# An antibody Fv against the Trp operon repressor

The starting design was an antibody Fv, with heavy (HC) and light (LC) chains, set against a largely helical surface of the gammaproteobacterial Trp operon repressor. All structures and binding effects described here were computed, not measured.

Target: MNTSSHFDQLITHLFSCQSEETLSVALQELLTPSEVTEISKRLQIFRLLEDGVPQREIAKQLGVGIATVTRGSRALKAKEGNE

Starting design: VH: QVQLVQSGAEVKKPGSSVKVSCKASGGNFSRYILGWVRQAPGQGLEWVGSVVPLPDEANYARKFQGRVTITADKSSNIAYMELTSLRFEDTAVYYCARAATTYSRRGSGRLSWYLDVWGQGTTVTVSS VL: QSALTQPPSASGSPGQSVTISCTGTYNKNGIPIVISWYQQHAGKVPKLMIFENSKRPSGVPDRFSGSKSGNTASLTVSGLQAEDEADYYCSSGSFFTMRFVFGGGTKLTVL

In silico complex, binder last:
């Protein structure tokens, strides 16, 4: 049942941030500018995928390759739970 | 314990506007998502839009885009839904509801929002 | 965007089990959506009965059960009682967009 202790420590640290501003600063200190951009675009890909926007349109709107959108689609599909 | 209390019934003429309020008590209002759902007489439930009070971000159903504005005032714990250019078809009960999300390893495996606390509803009647 | 389809009506006798279906639980991109169920008695506000496809809020009897298989979610009411006569709606709220959809509703009649 043990998850990675480094990841658990990261989550605990971020959860201790008590304001949006503190969380924003913490993420920007932990991430490179490129990583911030990639994560921000991944959120937009997920939003558009959940809205049912065609994947080629998503790629066009966000200026990303179709493979990036397809990877996001696979990730969302892989998270369907088992009961 | 979260409670949602809505403003009273309204009678409006076509072409006018209505603004319905929803006051929340309990919990941390800044972290709520508040949905607005309407129900015309004899009809089903229809989502109108949602708002996150911080940073006061709203999303609207396509049908209402351009006619609806949903806002939240963190200082008073009140959310508002304003619908403009009213038509007879806008006659309905308008509900506000708090959205919640939880995660369970043995549940769906995906996060989603569901409406766990509902206001009492506000009847809006559009007539000449 | 996603459309959830329910039969307009369902019926059963006291003590029986009735299942209400909700189809369309994958969106146009094949992304699975997570289903909630709401009960609404005539003239009353809706009440959450099931969330996360199968979980019951505190205070909802265990004779109400939810499941999801493929493109179909189901609400099953076992041991049917007269007070179960109501409208039932399936719904989903997208996590990343905070957008909601409701099925058209099913009127459950207890014979």
């Amino acid at each position: 049942m043990n998850t990675s202790s480094h990841f658990d420590q990261l989550i605990t640290h971020l959860f201790s941030c008590q304001s949006e501003e503190t969380l924003s600063v913490a993420l920007q200190e932990l991430l490179t500018p490129s990583e911030v951009t990639e994560i921000s675009k991944r959120l937009q890909i997920f939003r558009l995928l959940e809205d049912g926007v065609p994947q080629r349109e998503i790629a066009k709107q966000l200026g990303v390759g179709i493979a990036t959108v397809t990877r996001g689609s696979r990730a969302l599909k892989a998270k369907e739970g088992n009961e | 314990q979260v409670q949602l209390v809505q403003s009273g019934a309204e009678v409006k003429k076509p072409g006018s506007s209505v603004k319905v309020s929803c006051k929340a008590s309990g919990g941390n209002f800044s972290r709520y998502i508040l949905g607005w759902v309407r129900q015309a007489p004899g009809q089903g439930l229809e989502w109108v839009g949602s708002v996150v009070p911080l940073p006061d971000e709203a999303n609207y159903a396509r049908k209402f885009q351009g006619r609806v504005t949903i806002t939240a005032d963190k200082s008073s714990n009140i959310a508002y839904m304003e619908l403009t250019s009213l038509r007879f078809e806008d006659t309905a009960v308008y509900y506000c509801a708090r959205a919640a999300t939880t995660y369970s390893r043995r549940g769906s495996g995906r996060l989603s929002w569901y409406l766990d606390v509902w206001g009492q509803g506000t009847t809006v009647t559009v007539s000449s | 965007q996603s459309a959830l389809t329910q039969p307009p009506s369902a019926s059963g006798s006291p003590g029986q089990s009735v299942t209400i279906s909700c189809t369309g639980t994958y969106n146009k991109n094949g992304i699975p959506i997570v289903i909630s169920w709401y009960q609404q008695h005539a003239g009353k506000v809706p009440k959450l009965m099931i969330f996360e496809n199968s979980k019951r809020p505190s205070g909802v009897p265990d004779r109400f059960s939810g499941s999801k298989s493929g493109n179909t979610a189901s609400l099953t009411v076992s041991g049917l009682q007269a007070e179960d006569e109501a409208d039932y709606y399936c719904s989903s709220g997208s996590f990343f967009t905070m957008r909601f959809v409701f099925g058209g509703g099913t009127k459950l009649t207890v014979l």

Numbering runs sequentially along each chain; binder residues are marked HC or LC.

The LC supplied most of the interface. In CDR-L3, LC Phe96 lay against target Leu43, Phe46, Arg47 and Glu50. CDR-L1 hydrogen-bonded to the target backbone at Leu49, Glu50 and Val53 and reached across to Leu76, Lys77 and Glu80. Salt bridges joined HC Glu57 to target Arg47, HC Arg110 to Glu50, LC Arg99 to Asp51 and LC Lys68 to Glu80.

Each candidate was made from, and compared with, the best design so far, called the template.

## LC F95R

The F95R variant was predicted to lose affinity. LC Phe95, in CDR-L3, had only grazed target Glu50, whereas arginine formed a salt bridge and a backbone hydrogen bond with it. However, LC Phe96, while gaining contact with target Leu76, lost its backbone hydrogen bond to Glu50, and LC Tyr26 lost its bond to Glu80. These losses may have outweighed the new charge pair.

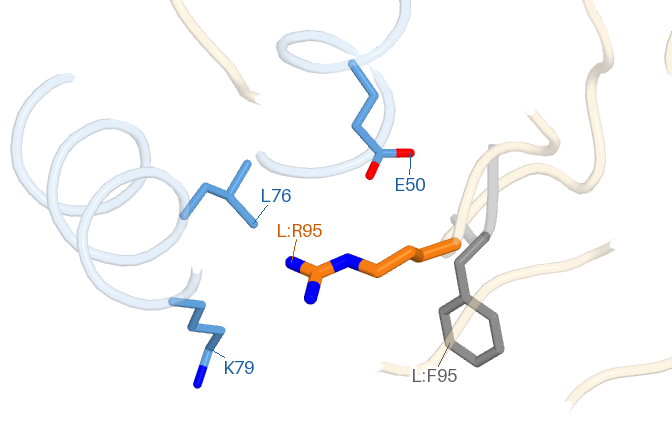
LC F95R with target Glu50, Leu76 and Lys79; close-ups show the old side chain in gray, the new in orange and target residues in blue. These views use one predicted model apiece and draw its polar contacts as dashes; the text goes by what most predictions agree on, which may be fewer bonds.

## LC F95W

Scoring F95W suggested poorer binding. Tryptophan made no lasting target contact, and LC Phe96 again reached Leu76 but gave up its backbone bond to Glu50. Since two very different replacements shared this effect, LC Phe95 may have helped hold the loop in shape.

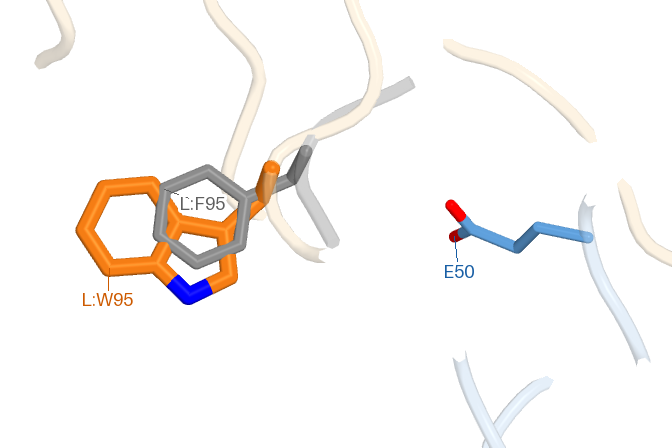
LC F95W with target Glu50.

## LC N27Y

Introducing N27Y was expected to lower binding. In CDR-L1, LC Asn27 had hydrogen-bonded to the backbone of target Leu49 and Glu50; tyrosine merely rested against Glu50. LC Asn29 also lost its packing on Leu49 and Gly52 and its bond to Val53. A small amide probably fitted this helix end better than a bulky ring.

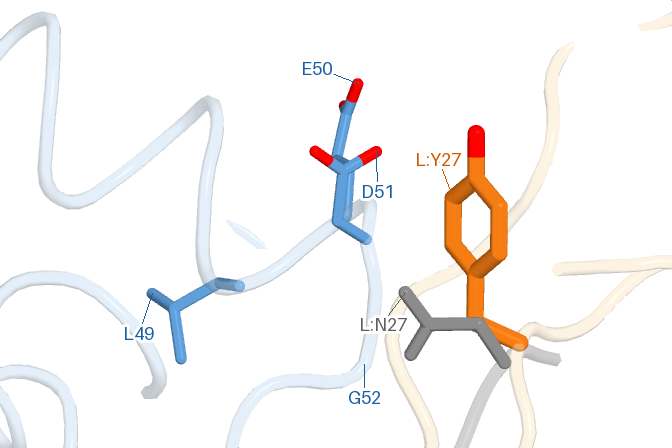
LC N27Y with target Leu49, Glu50, Asp51 and Gly52.

## LC T97N

The T97N variant gained predicted affinity and became the template. LC Thr97, in CDR-L3, had simply packed against target Arg47. Asparagine kept that contact, hydrogen-bonded to the Arg47 backbone and bonded to Glu50 through its own backbone. HC Arg62 also gained a salt bridge with Asp51, while LC Ser94 traded its hydrogen bond to Glu50 for packing. The amide's longer polar reach plausibly accounted for the gain.

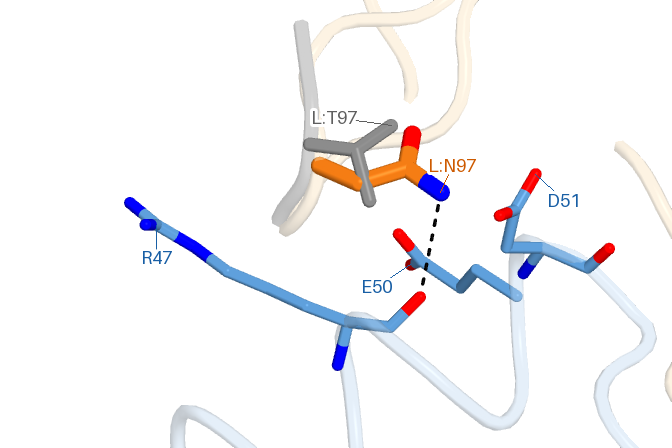
LC T97N with target Arg47, Glu50 and Asp51.

## LC S94M

Scoring S94M suggested essentially unchanged binding, and the template stayed. Methionine lay against target Glu50 as LC Ser94 had, and its extra length found no new partner.

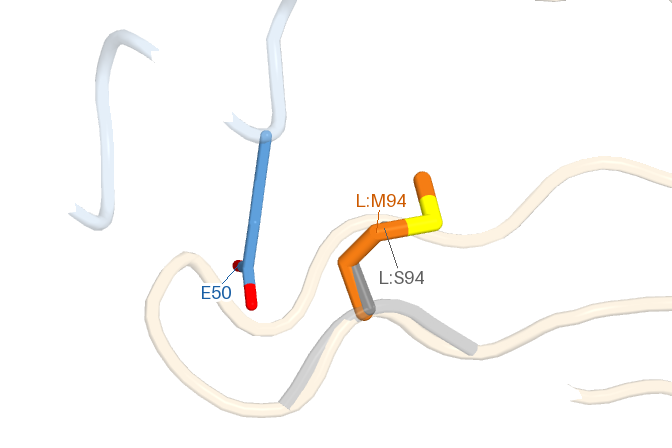
LC S94M with target Glu50.

## LC S94A

Introducing S94A was predicted to leave binding intact, so it was not adopted either. Alanine also packed against target Glu50, implying that the serine hydroxyl contributed little in this template.

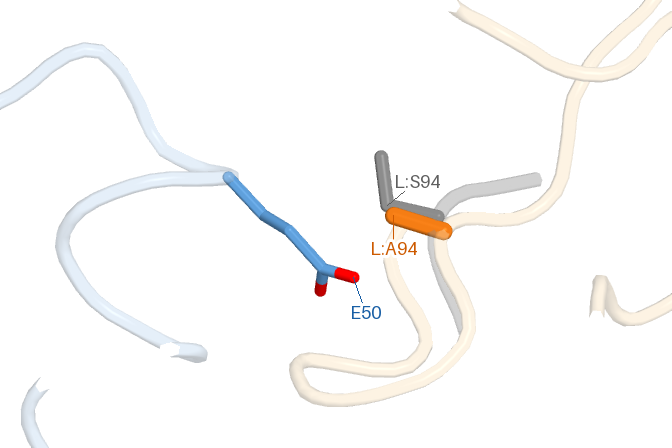
LC S94A with target Glu50.

## LC F96M

The F96M variant suffered a large loss of predicted affinity. In the template, LC Phe96 touched target Leu43, Phe46, Arg47, Glu50 and Leu76. Methionine lost both leucines and the backbone bond to Glu50. The HC Arg62 salt bridge and the LC Asn29 bond to Lys77 also disappeared, and new hydrogen bonds from LC Ser94 and Asn97 did not compensate. This patch apparently needed a broad, rigid ring rather than a flexible hydrophobic chain.

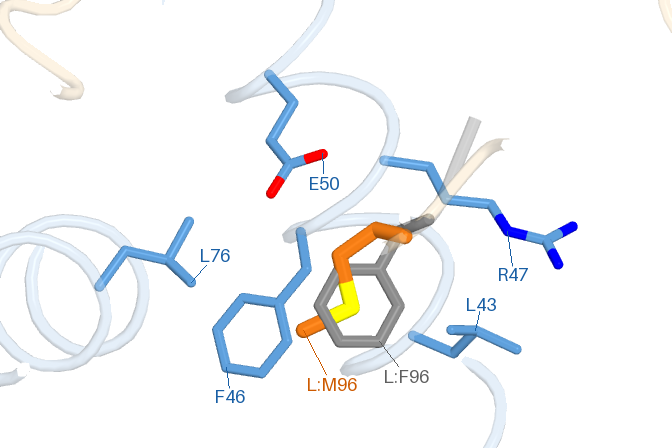
LC F96M with target Leu43, Phe46, Arg47, Glu50 and Leu76.

## HC L54F

Scoring L54F suggested little change in binding, and the template was retained. HC Leu54, in CDR-H2, had just brushed target Glu20, while phenylalanine packed against Glu20 and Glu21. Acidic side chains at the rim probably offered a hydrophobic ring little reward.

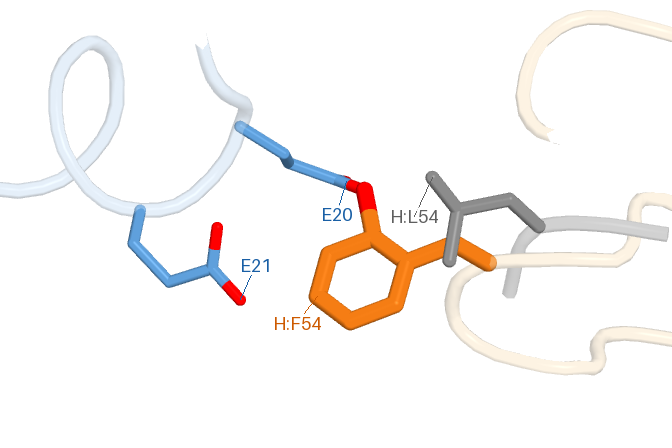
HC L54F with target Glu20 and Glu21.

## HC P53T with LC F96Y/N97T

Introducing these mutations together was expected to leave binding about the same, and none was kept. HC position 53 had no stable target contact before or after. LC Tyr96 preserved the phenylalanine's contacts except Leu76. Restoring LC Thr97 removed the bond to the Arg47 backbone but kept that to Glu50, and the HC Arg62 salt bridge was lost. Opposing effects may have cancelled, but this candidate could not separate them.

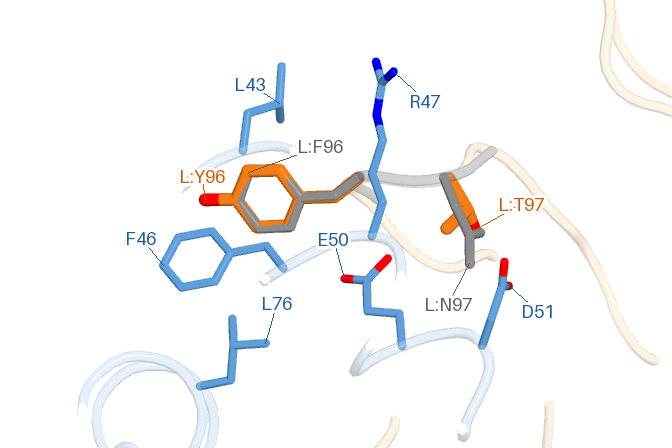
LC F96Y/N97T with target Leu43, Phe46, Arg47, Glu50, Asp51 and Leu76.

## LC F96W

The F96W variant was computed to gain affinity and became the template. Tryptophan kept the packing on target Leu43, Phe46, Arg47 and Glu50 and the backbone bonds to Arg47 and Glu50, but lost Leu76. The contacts alone did not explain the gain; the larger ring may have covered the patch more fully.

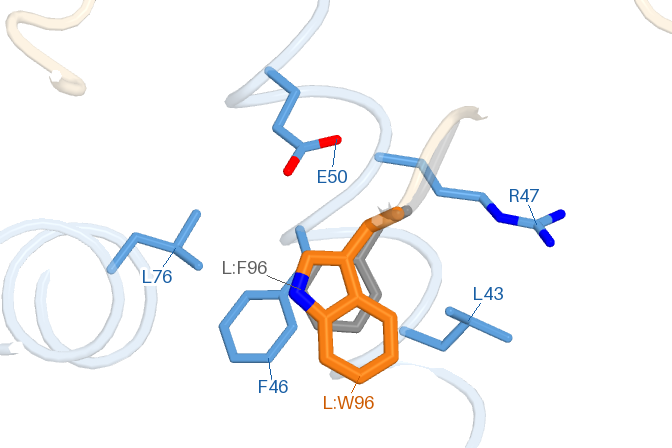
LC F96W with target Leu43, Phe46, Arg47, Glu50 and Leu76.

## LC W96Y

Scoring W96Y suggested similar binding, so tryptophan stayed. Tyrosine kept the same contacts and added target Leu76, while a backbone-to-backbone hydrogen bond between LC Gln1 and target Asp51 was lost. Either ring seemed to suit this partly hydrophobic, partly charged site.

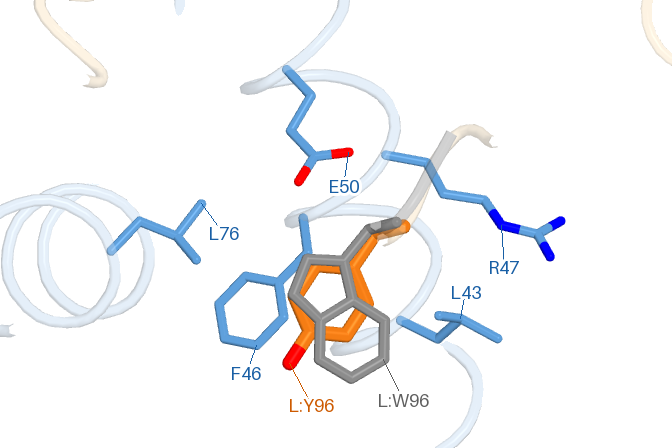
LC W96Y with target Leu43, Phe46, Arg47, Glu50 and Leu76.

## HC R110M with LC S94G/W96Y

Introducing this combination was predicted to raise binding, and it became the template. HC Arg110, in CDR-H3, had formed a salt bridge with target Glu50 and a hydrogen bond to the Leu76 backbone; methionine only skimmed Leu76 and Lys79. LC Gly94 drew back to slight contact with Glu50, and LC Tyr96 again reached Leu76.

Nearby, LC Phe95 gained a backbone bond to Glu50, and LC Asn97 gained packing on Glu50 and a hydrogen bond to Asp51. Meanwhile, HC Arg62 and LC Gln1 lost their links to Asp51. Smaller side chains may have let CDR-L3 settle around Glu50. W96Y alone had been neutral, which pointed to the other mutations or their interplay, but neither was tested separately.

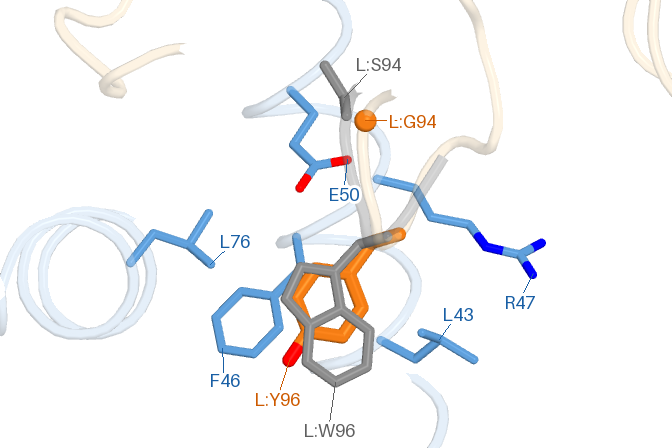
LC S94G/W96Y with target Leu43, Phe46, Arg47, Glu50 and Leu76.

## LC M98G

The M98G variant kept roughly the same predicted affinity and was not carried forward. LC Met98 had made only glancing contact with target Arg47, and glycine made none, suggesting that this CDR-L3 side chain mattered little.

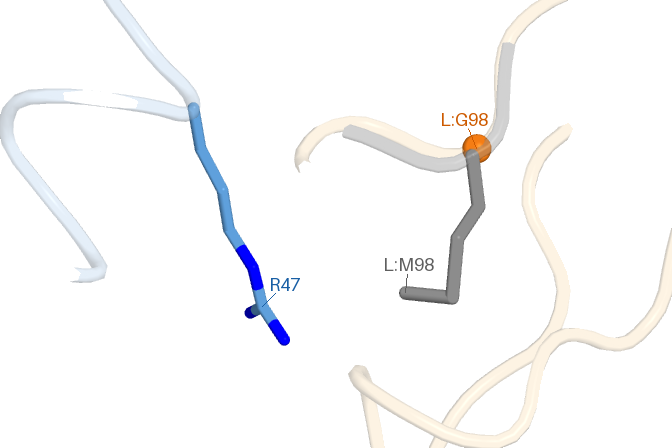
LC M98G with target Arg47.

## HC E57Y with LC Y26K/I31Q

Scoring this combination suggested much poorer binding. HC Tyr57 lost the glutamate's salt bridge with target Arg47, and LC Lys26 lost the tyrosine's hydrogen bond and packing with Glu80, despite its complementary charge. LC Gln31 kept the isoleucine's contacts with Leu76 and Lys77, and added packing on Leu49 and hydrogen bonds to Ser73. The lost anchors were a plausible cause, although no mutation could be blamed individually.

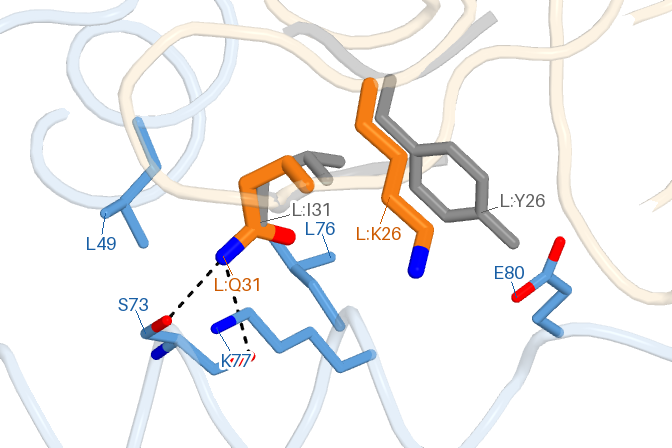
LC Y26K/I31Q with target Leu49, Ser73, Leu76, Lys77 and Glu80.

## LC R99H

Introducing R99H was expected to lower binding. In CDR-L3, the salt bridge from LC Arg99 to target Asp51 became a hydrogen bond. Histidine, shorter and mostly uncharged at neutral pH, was probably a weaker partner for the carboxylate.

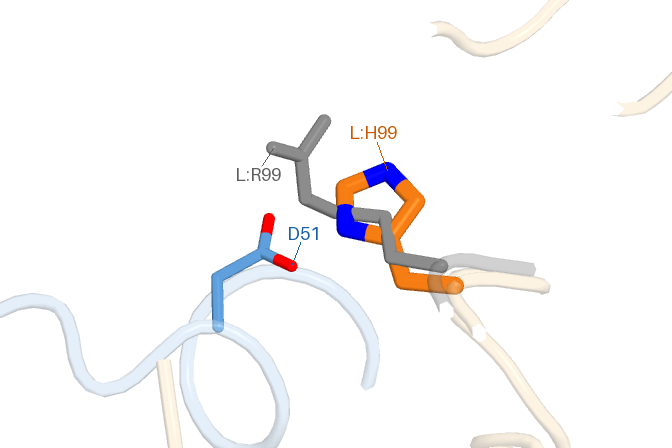
LC R99H with target Asp51.

## The final design

The best design carried HC R110M and LC S94G/F96Y/T97N relative to the start. It was predicted to bind far better than the starting Fv, with a confidently modelled interface.

Final design: VH: QVQLVQSGAEVKKPGSSVKVSCKASGGNFSRYILGWVRQAPGQGLEWVGSVVPLPDEANYARKFQGRVTITADKSSNIAYMELTSLRFEDTAVYYCARAATTYSRRGSGMLSWYLDVWGQGTTVTVSS VL: QSALTQPPSASGSPGQSVTISCTGTYNKNGIPIVISWYQQHAGKVPKLMIFENSKRPSGVPDRFSGSKSGNTASLTVSGLQAEDEADYYCSSGGFYNMRFVFGGGTKLTVL

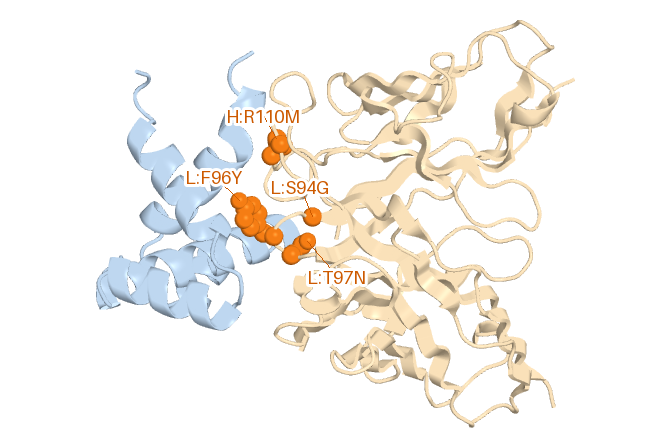
The final complex, with the target in pale blue, the binder in pale orange and side chains that differ from the start as orange spheres.

## What this target wants from a binder

The predictions favored an aromatic ring at LC 96, preferably tyrosine or tryptophan, over target Leu43, Phe46, Arg47 and Glu50. Around it they favored phenylalanine at LC 95, asparagine at LC 97 for hydrogen bonding, and arginine at LC 99 opposite Asp51. In CDR-L1, asparagine suited LC 27, alongside LC Asn29, where both could reach the target backbone. HC Glu57 opposite Arg47 and LC Tyr26 opposite Glu80 looked worth preserving, though they were changed only in combination. LC 94, LC 98 and HC 54 tolerated the replacements tried.

The predictions argued against methionine at LC 96, a bulky ring at LC 27 and histidine at LC 99. They also cautioned against chasing salt bridges to Glu50: adding one at LC 95 accompanied weaker modelled binding, while the best design did without the one from HC 110 and held Glu50 through packing and backbone hydrogen bonds.